Engineer: The surface our nanobody covers is a helical patch rich in methionine and phenylalanine, beside an acidic loop. It belongs to a carrier domain-containing protein from Betaproteobacteria.

The target sequence: MDAGAKQKLREFLKESLGKLGDHKDFSDSDSIFISGRLDSFSMMNLIMYLEESCGVDFSDFDFDVDLVDSVNDIEALVDSRR

The starting nanobody: QVQLVESGGGLVQAGDSLRLSCAASGRTISNLSIGWFRQALGKEREFVAVIDSDGSETYYTDSVKGRFTISRDNAKNTVYLQMNSLKPEDTAVYYCARLLIPPSEDARNPQFYRYWGQGTQVTVSS

Folding the sequences together gives this model.
Amino acid sequence: MDAGAKQKLREFLKESLGKLGDHKDFSDSDSIFISGRLDSFSMMNLIMYLEESCGVDFSDFDFDVDLVDSVNDIEALVDSRR
Amino acid sequence: QVQLVESGGGLVQAGDSLRLSCAASGRTISNLSIGWFRQALGKEREFVAVIDSDGSETYYTDSVKGRFTISRDNAKNTVYLQMNSLKPEDTAVYYCARLLIPPSEDARNPQFYRYWGQGTQVTVSS
Repeated sequence: MDAGAKQKLREFLKESLGKLGDHKDFSDSDSIFISGRLDSFSMMNLIMYLEESCGVDFSDFDFDVDLVDSVNDIEALVDSRR
Repeated sequence: QVQLVESGGGLVQAGDSLRLSCAASGRTISNLSIGWFRQALGKEREFVAVIDSDGSETYYTDSVKGRFTISRDNAKNTVYLQMNSLKPEDTAVYYCARLLIPPSEDARNPQFYRYWGQGTQVTVSS
């Protein structure tokens, strides 16, 4: 995952948090779903974002929340599906 | 493309049992969470049950707990809904679909589902 795509991902997550009233900063290692900062609707939107923007195909598998719980987790998921 | 197909519906009497099947044509569903919904005439589609990809997590709507069992046979690429002690109130078209998020209480919301099948009619006479 290149640095530009990773920065766009951070901005996407920041916007999603902002829609829920959460304006706190986060690091690439911080929990965003298991911590309760984002909800199931935000997770669905993230899945669609990853399909559209990162070319990940979710049509053939489920994932655990663990796989998308931080910027670092999402980067590892995207890189494993390239 | 994923095409889910429901089967096993029919006309039965109250108290009877029926098993529905959900299968895919041209794709495996063994790695997917699958849920069942039903829609009675003139009503909104309602959640019945959901099962995760390995069968370790299941959730049911309250009205079917203890009567319905969702299960899967991944070797046959099929999800089942065993419906026991059927009631006239269970009369509906039954649909299966893929859950996009991990199974939870939010699985009751049809907006998290894709690949809806065509449905199979279940009719329970008194």

Analyst: All structures and binding effects here, however plausible, are computed rather than measured. Numbering is sequential along each chain, not an antibody scheme.

Engineer: What is the expected effect of leucine in place of Arg98, in the binder's CDR3?

Analyst: It is expected to diminish binding. Arg98 forms a salt bridge with target Asp62 and hydrogen bonds to the backbone of target Phe58 and Phe61. Leucine can do neither, which probably explains why the mutant has no reliable placement.

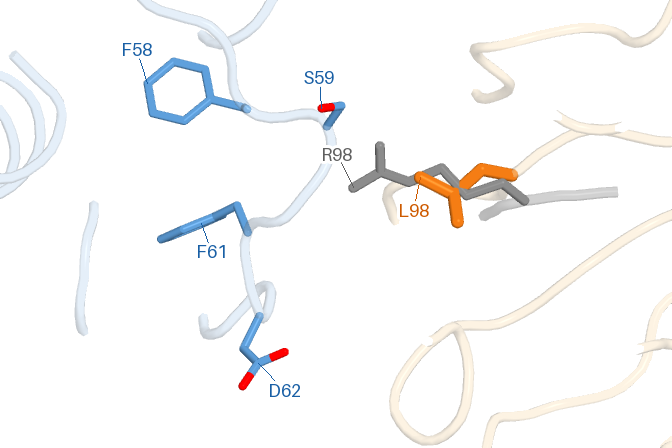
Leucine in place of Arg98 near target Phe58, Phe61 and Asp62, with the old side chain gray, the new one orange and target residues blue. In every panel, a dashed line is a polar contact in that particular model; the text follows the consensus of the predictions, so the two can differ.

Engineer: Does leucine in place of Phe112, also in CDR3, reduce binding?

Analyst: Yes, predicted binding falls. Phe112 rests against target Ser40, Phe41 and Met44. With leucine the docking is uncertain, perhaps because the smaller side chain covers that patch less well.

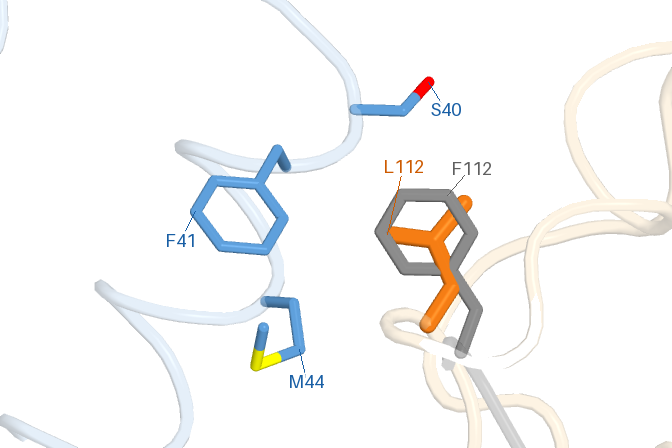
Leucine in place of Phe112, with target Ser40, Phe41 and Met44.

Engineer: True or false: tyrosine in place of CDR3's Leu99 would favor binding.

Analyst: False; it is predicted to disfavor binding. Leu99 only grazes target Asp62, and the mutant has no dependable bound structure, so contacts don't explain the loss.

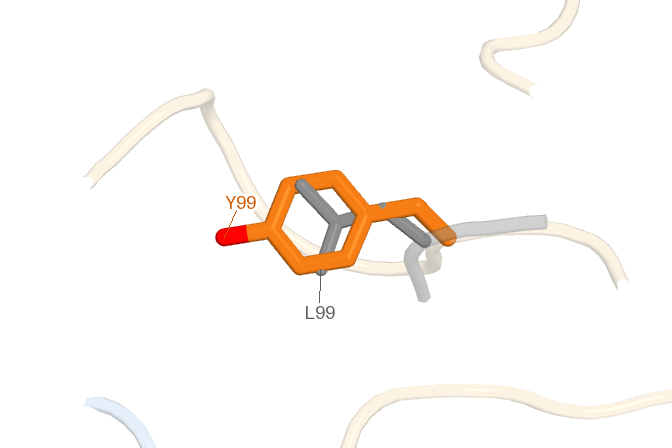
Tyrosine in place of Leu99, with no target residue close enough to draw.

Engineer: Is binding enhanced by tyrosine in place of Ile101 in CDR3?

Analyst: No, it is modelled as diminished. Ile101 lies against target Met44, while the mutant finds no clear fit. A large ring may be too bulky there.

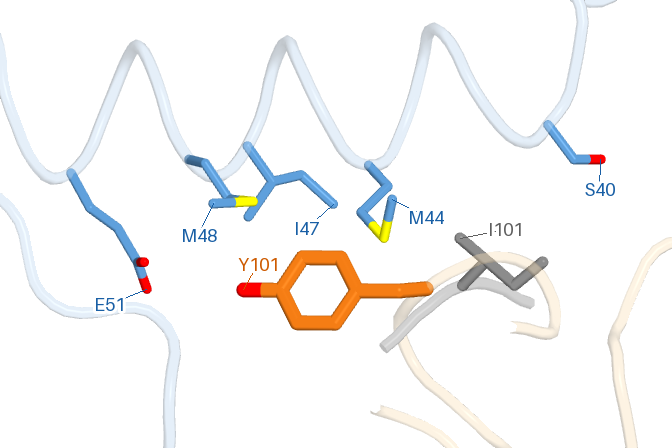
Tyrosine in place of Ile101, near target Met44, Ile47 and Met48.

Engineer: What should we expect from arginine in place of Ser33, in CDR1?

Analyst: Enhanced predicted binding, making this the baseline, the design that further mutations build on. Ser33 hydrogen bonds to target Asp62 through both backbone and side chain. Arginine keeps the backbone bond, lies along Asp62, forms salt bridges with target Asp62 and Asp64, and hydrogen bonds to the backbone of target Phe63. A long, positive side chain seems to suit this acidic loop.

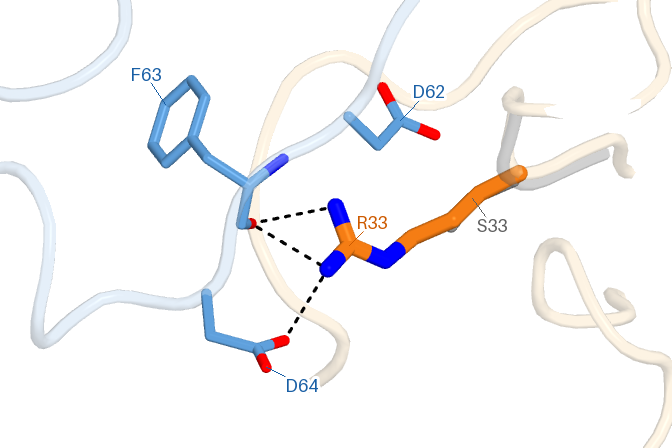
Arginine in place of Ser33, with target Asp62, Phe63 and Asp64.

Engineer: Does leucine in place of CDR3's Asp106 reduce binding?

Analyst: Yes, the predicted reduction is large. Asp106 touches and hydrogen bonds to target Ser40. Leucine's side chain cannot make that bond, a plausible reason the complex becomes ill defined.

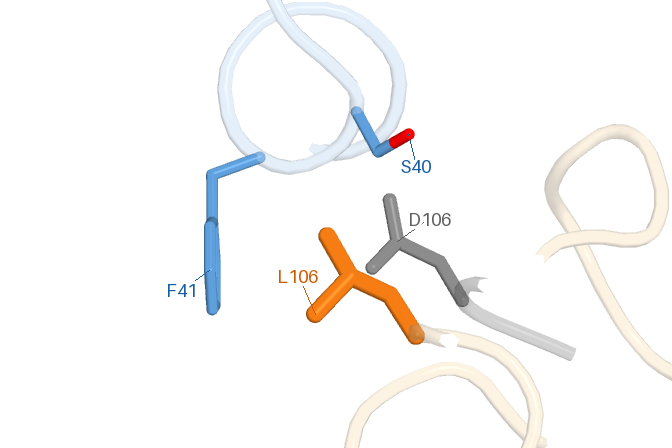
Leucine in place of Asp106, with target Ser40 and Phe41.

Engineer: True or false: glutamate in place of Asp106, together with leucine in place of Phe112, would favor binding.

Analyst: False; computed binding is far weaker, with no trustworthy arrangement. Both original residues meet target Ser40, and Phe112 also covers target Phe41 and Met44. The leucine is unfavorable alone in the starting design, but glutamate's share can't be separated.

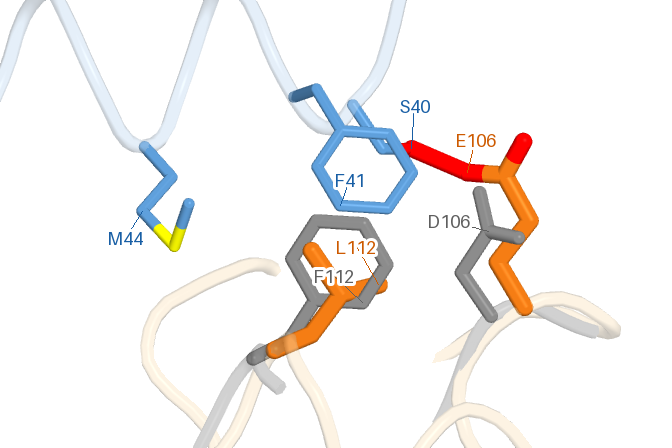
Glutamate in place of Asp106 and leucine in place of Phe112, with target Ser40, Phe41 and Met44.

Engineer: Is binding enhanced by aspartate in place of the binder's Arg33?

Analyst: No, it is predicted to drop sharply, and the docking is unresolved. Where arginine pairs with target Asp62 and Asp64, another negative charge is likely repelled.

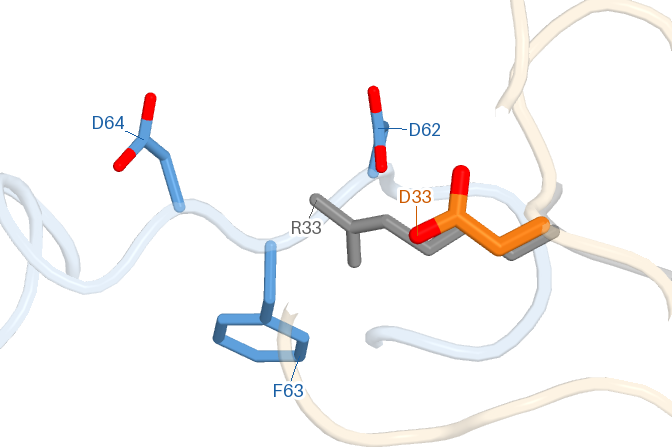
Aspartate in place of Arg33, with target Asp62, Phe63 and Asp64.

Engineer: What is the expected effect of tyrosine in place of Arg33?

Analyst: It is expected to diminish binding greatly, with no convincing placement. Tyrosine is large but uncharged, suggesting that size can't replace arginine's salt bridges. Arg33 stays.

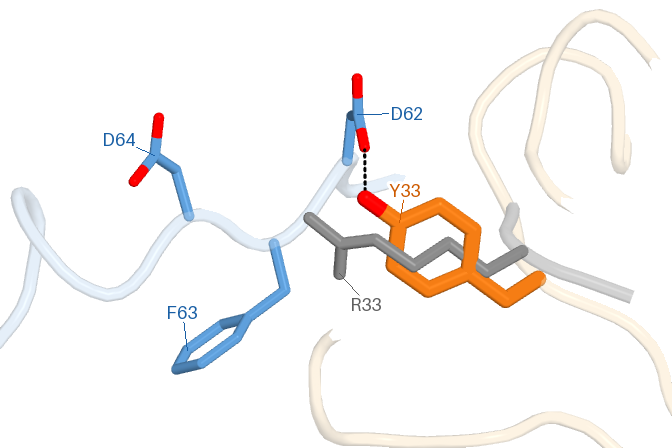
Tyrosine in place of Arg33, with target Asp62, Phe63 and Asp64.

Engineer: Does methionine in place of Leu100, with tryptophan in place of Gln111, both in CDR3, reduce binding?

Analyst: No, predicted binding rises greatly, and both join the baseline. Leu100 only skims target Ile47 and Phe63, as Gln111 does target Phe41 and Met44. Now Met100 presses on target Met44, Trp111 covers Phe41 and Met44, and binder Arg114 also reaches Met44. Fuller burial of this nonpolar patch probably helps, though this mutant alone can't divide the credit.

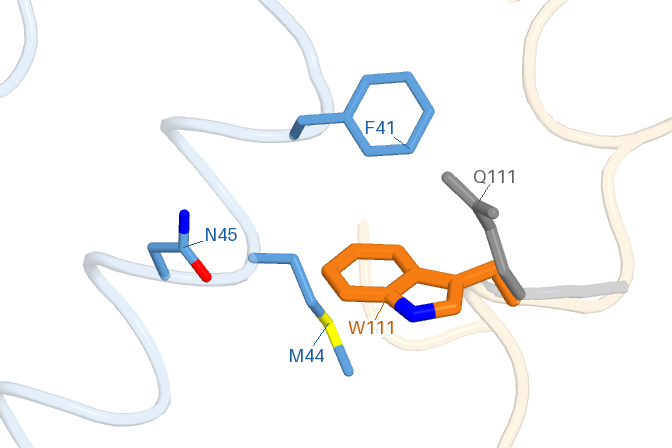
Tryptophan in place of Gln111, with target Phe41, Met44 and Asn45.

Engineer: True or false: glutamine back in place of Trp111 would favor binding.

Analyst: False; it is modelled to disfavor binding. Contact with target Phe41 and Met44 becomes marginal again. Since binder Met100 remains, this isolates a contribution from tryptophan, presumably through its broad ring.

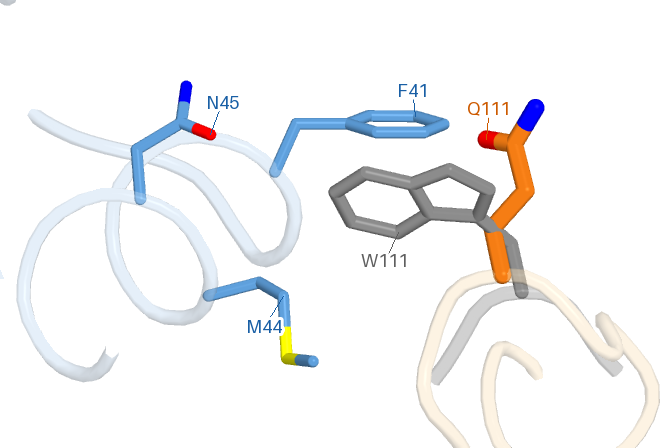
Glutamine in place of Trp111, with target Phe41, Met44 and Asn45.

Engineer: Is binding enhanced by serine in place of the binder's Asp106?

Analyst: Yes, it is predicted to be enhanced, and serine enters the baseline. It keeps the hydrogen bond to target Ser40 without packing against it, while binder Trp111 gains contact with target Met48. The position seems to need a short polar group rather than a charge.

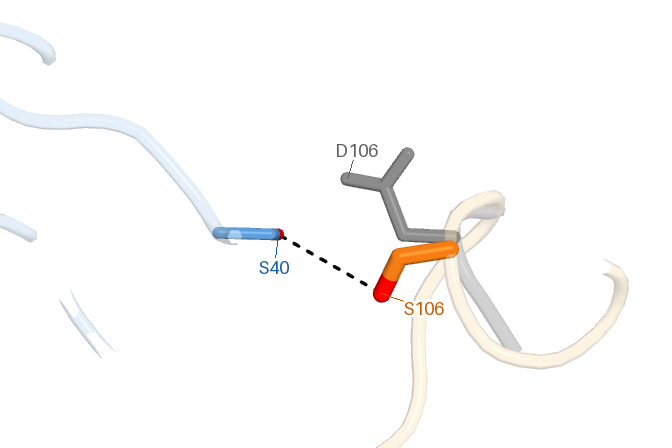
Serine in place of Asp106, with target Ser40.

Engineer: What should we expect from isoleucine in place of Trp111, plus tryptophan in place of Phe112?

Analyst: Much weaker predicted binding. Together the original binder rings cover target Ser40, Phe41, Met44 and Met48, whereas the mutant can't be placed reliably. The pair remains hydrophobic, so shape probably matters, but either mutation could be responsible.

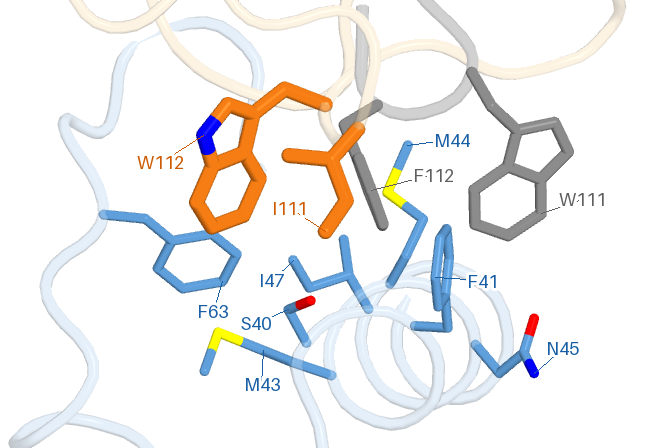
Isoleucine in place of Trp111 and tryptophan in place of Phe112, near target Phe41, Met43, Met44 and Ile47.

Engineer: Does glutamine in place of the binder's Leu99 reduce binding?

Analyst: Yes, modelled binding falls steeply. Leucine hardly meets target Asp62, and glutamine makes no consistent contact. Elsewhere, binder Asn31 and Arg33 lose their backbone hydrogen bonds to Asp62, and Arg33 stops packing against it, although binder Val2 gains contact with target Ser59 and binder Arg27 pairs with target Asp57. Given the tyrosine result too, Leu99 may help position the binding loops.

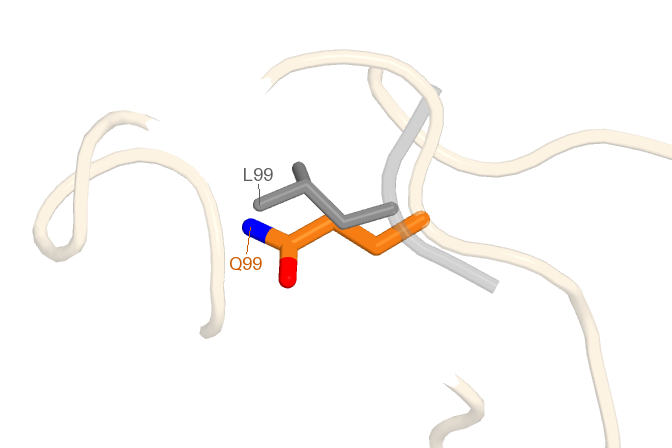
Glutamine in place of Leu99, with no target residue close enough to draw.

Engineer: True or false: isoleucine in place of CDR3's Pro103 would favor binding.

Analyst: True, as predicted, and it joins the baseline. Neither residue holds a lasting contact with the target. Binder Met100 gains target Ile47, while binder Arg33 loses its salt bridge to target Asp64 and binder Pro102 leaves target Phe63. These mixed shifts don't clearly explain the gain.

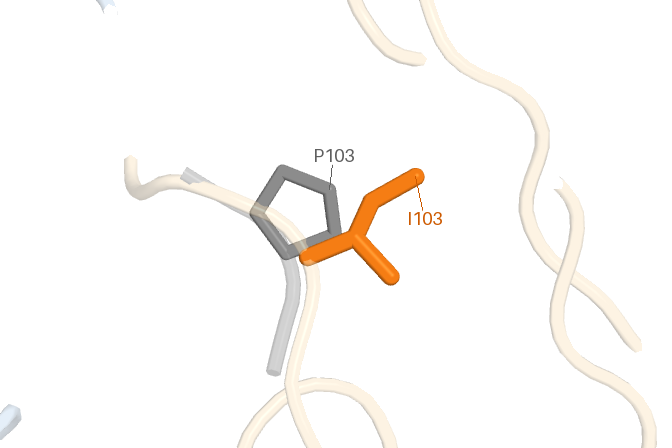
Isoleucine in place of Pro103, with no target residue close enough to draw.

Engineer: Is binding enhanced by restoring leucine in place of Met100 and glutamine in place of Trp111?

Analyst: No, it is computed to be greatly diminished. Packing against target Phe41, Met44, Ile47 and Met48 fades or disappears. Binder Asn31 also loses its backbone bond to target Asp62, and binder Arg114 its salt bridge to target Glu51. The drop exceeds that from reverting Trp111 alone, hinting that Met100 contributes, though the baselines differ.

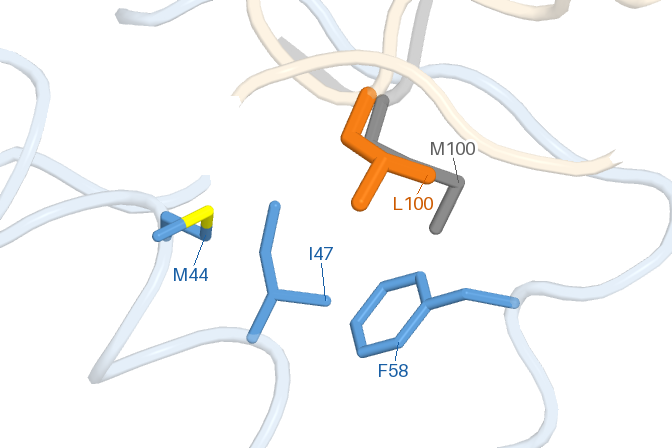
Leucine in place of Met100, with target Met44, Ile47 and Phe58.

Engineer: Which design comes out best overall?

Analyst: The one carrying Arg33, Met100, Ile103, Ser106 and Trp111. It is predicted to bind far better than the start, with a confidently modelled interface.

Its sequence: QVQLVESGGGLVQAGDSLRLSCAASGRTISNLRIGWFRQALGKEREFVAVIDSDGSETYYTDSVKGRFTISRDNAKNTVYLQMNSLKPEDTAVYYCARLMIPISESARNPWFYRYWGQGTQVTVSS

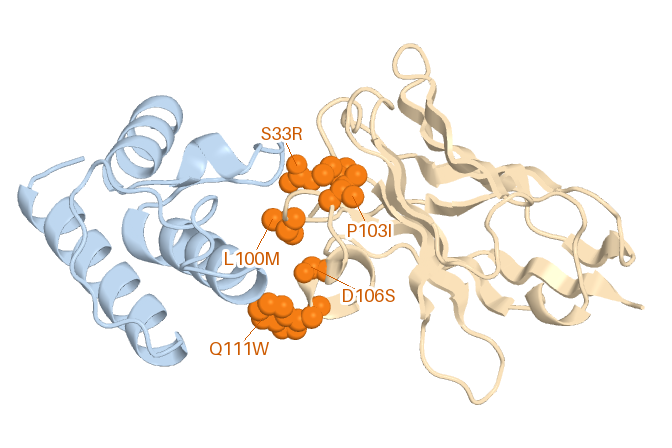
The final complex, with the target pale blue, the binder pale orange and side chains that differ from the start as orange spheres.

Engineer: So what does this target want from a binder?

Analyst: At the acidic loop, the predictions favor arginines at binder positions 33 and 98, each pairing with target Asp62 and hydrogen bonding to nearby backbone. Over the helical patch around target Phe41 and Met44, they favor the binder's aromatic Trp111 and Phe112, alongside nonpolar Met100 and Ile101. A small hydrogen-bonding residue at binder position 106 suits target Ser40. Binder Leu99 and Ile103 are preferred too, despite little direct contact.

They argue against aspartate or tyrosine at binder position 33, leucine at 98 or 106, smaller side chains at 111 or 112, tyrosine at 101, and tyrosine or glutamine at 99.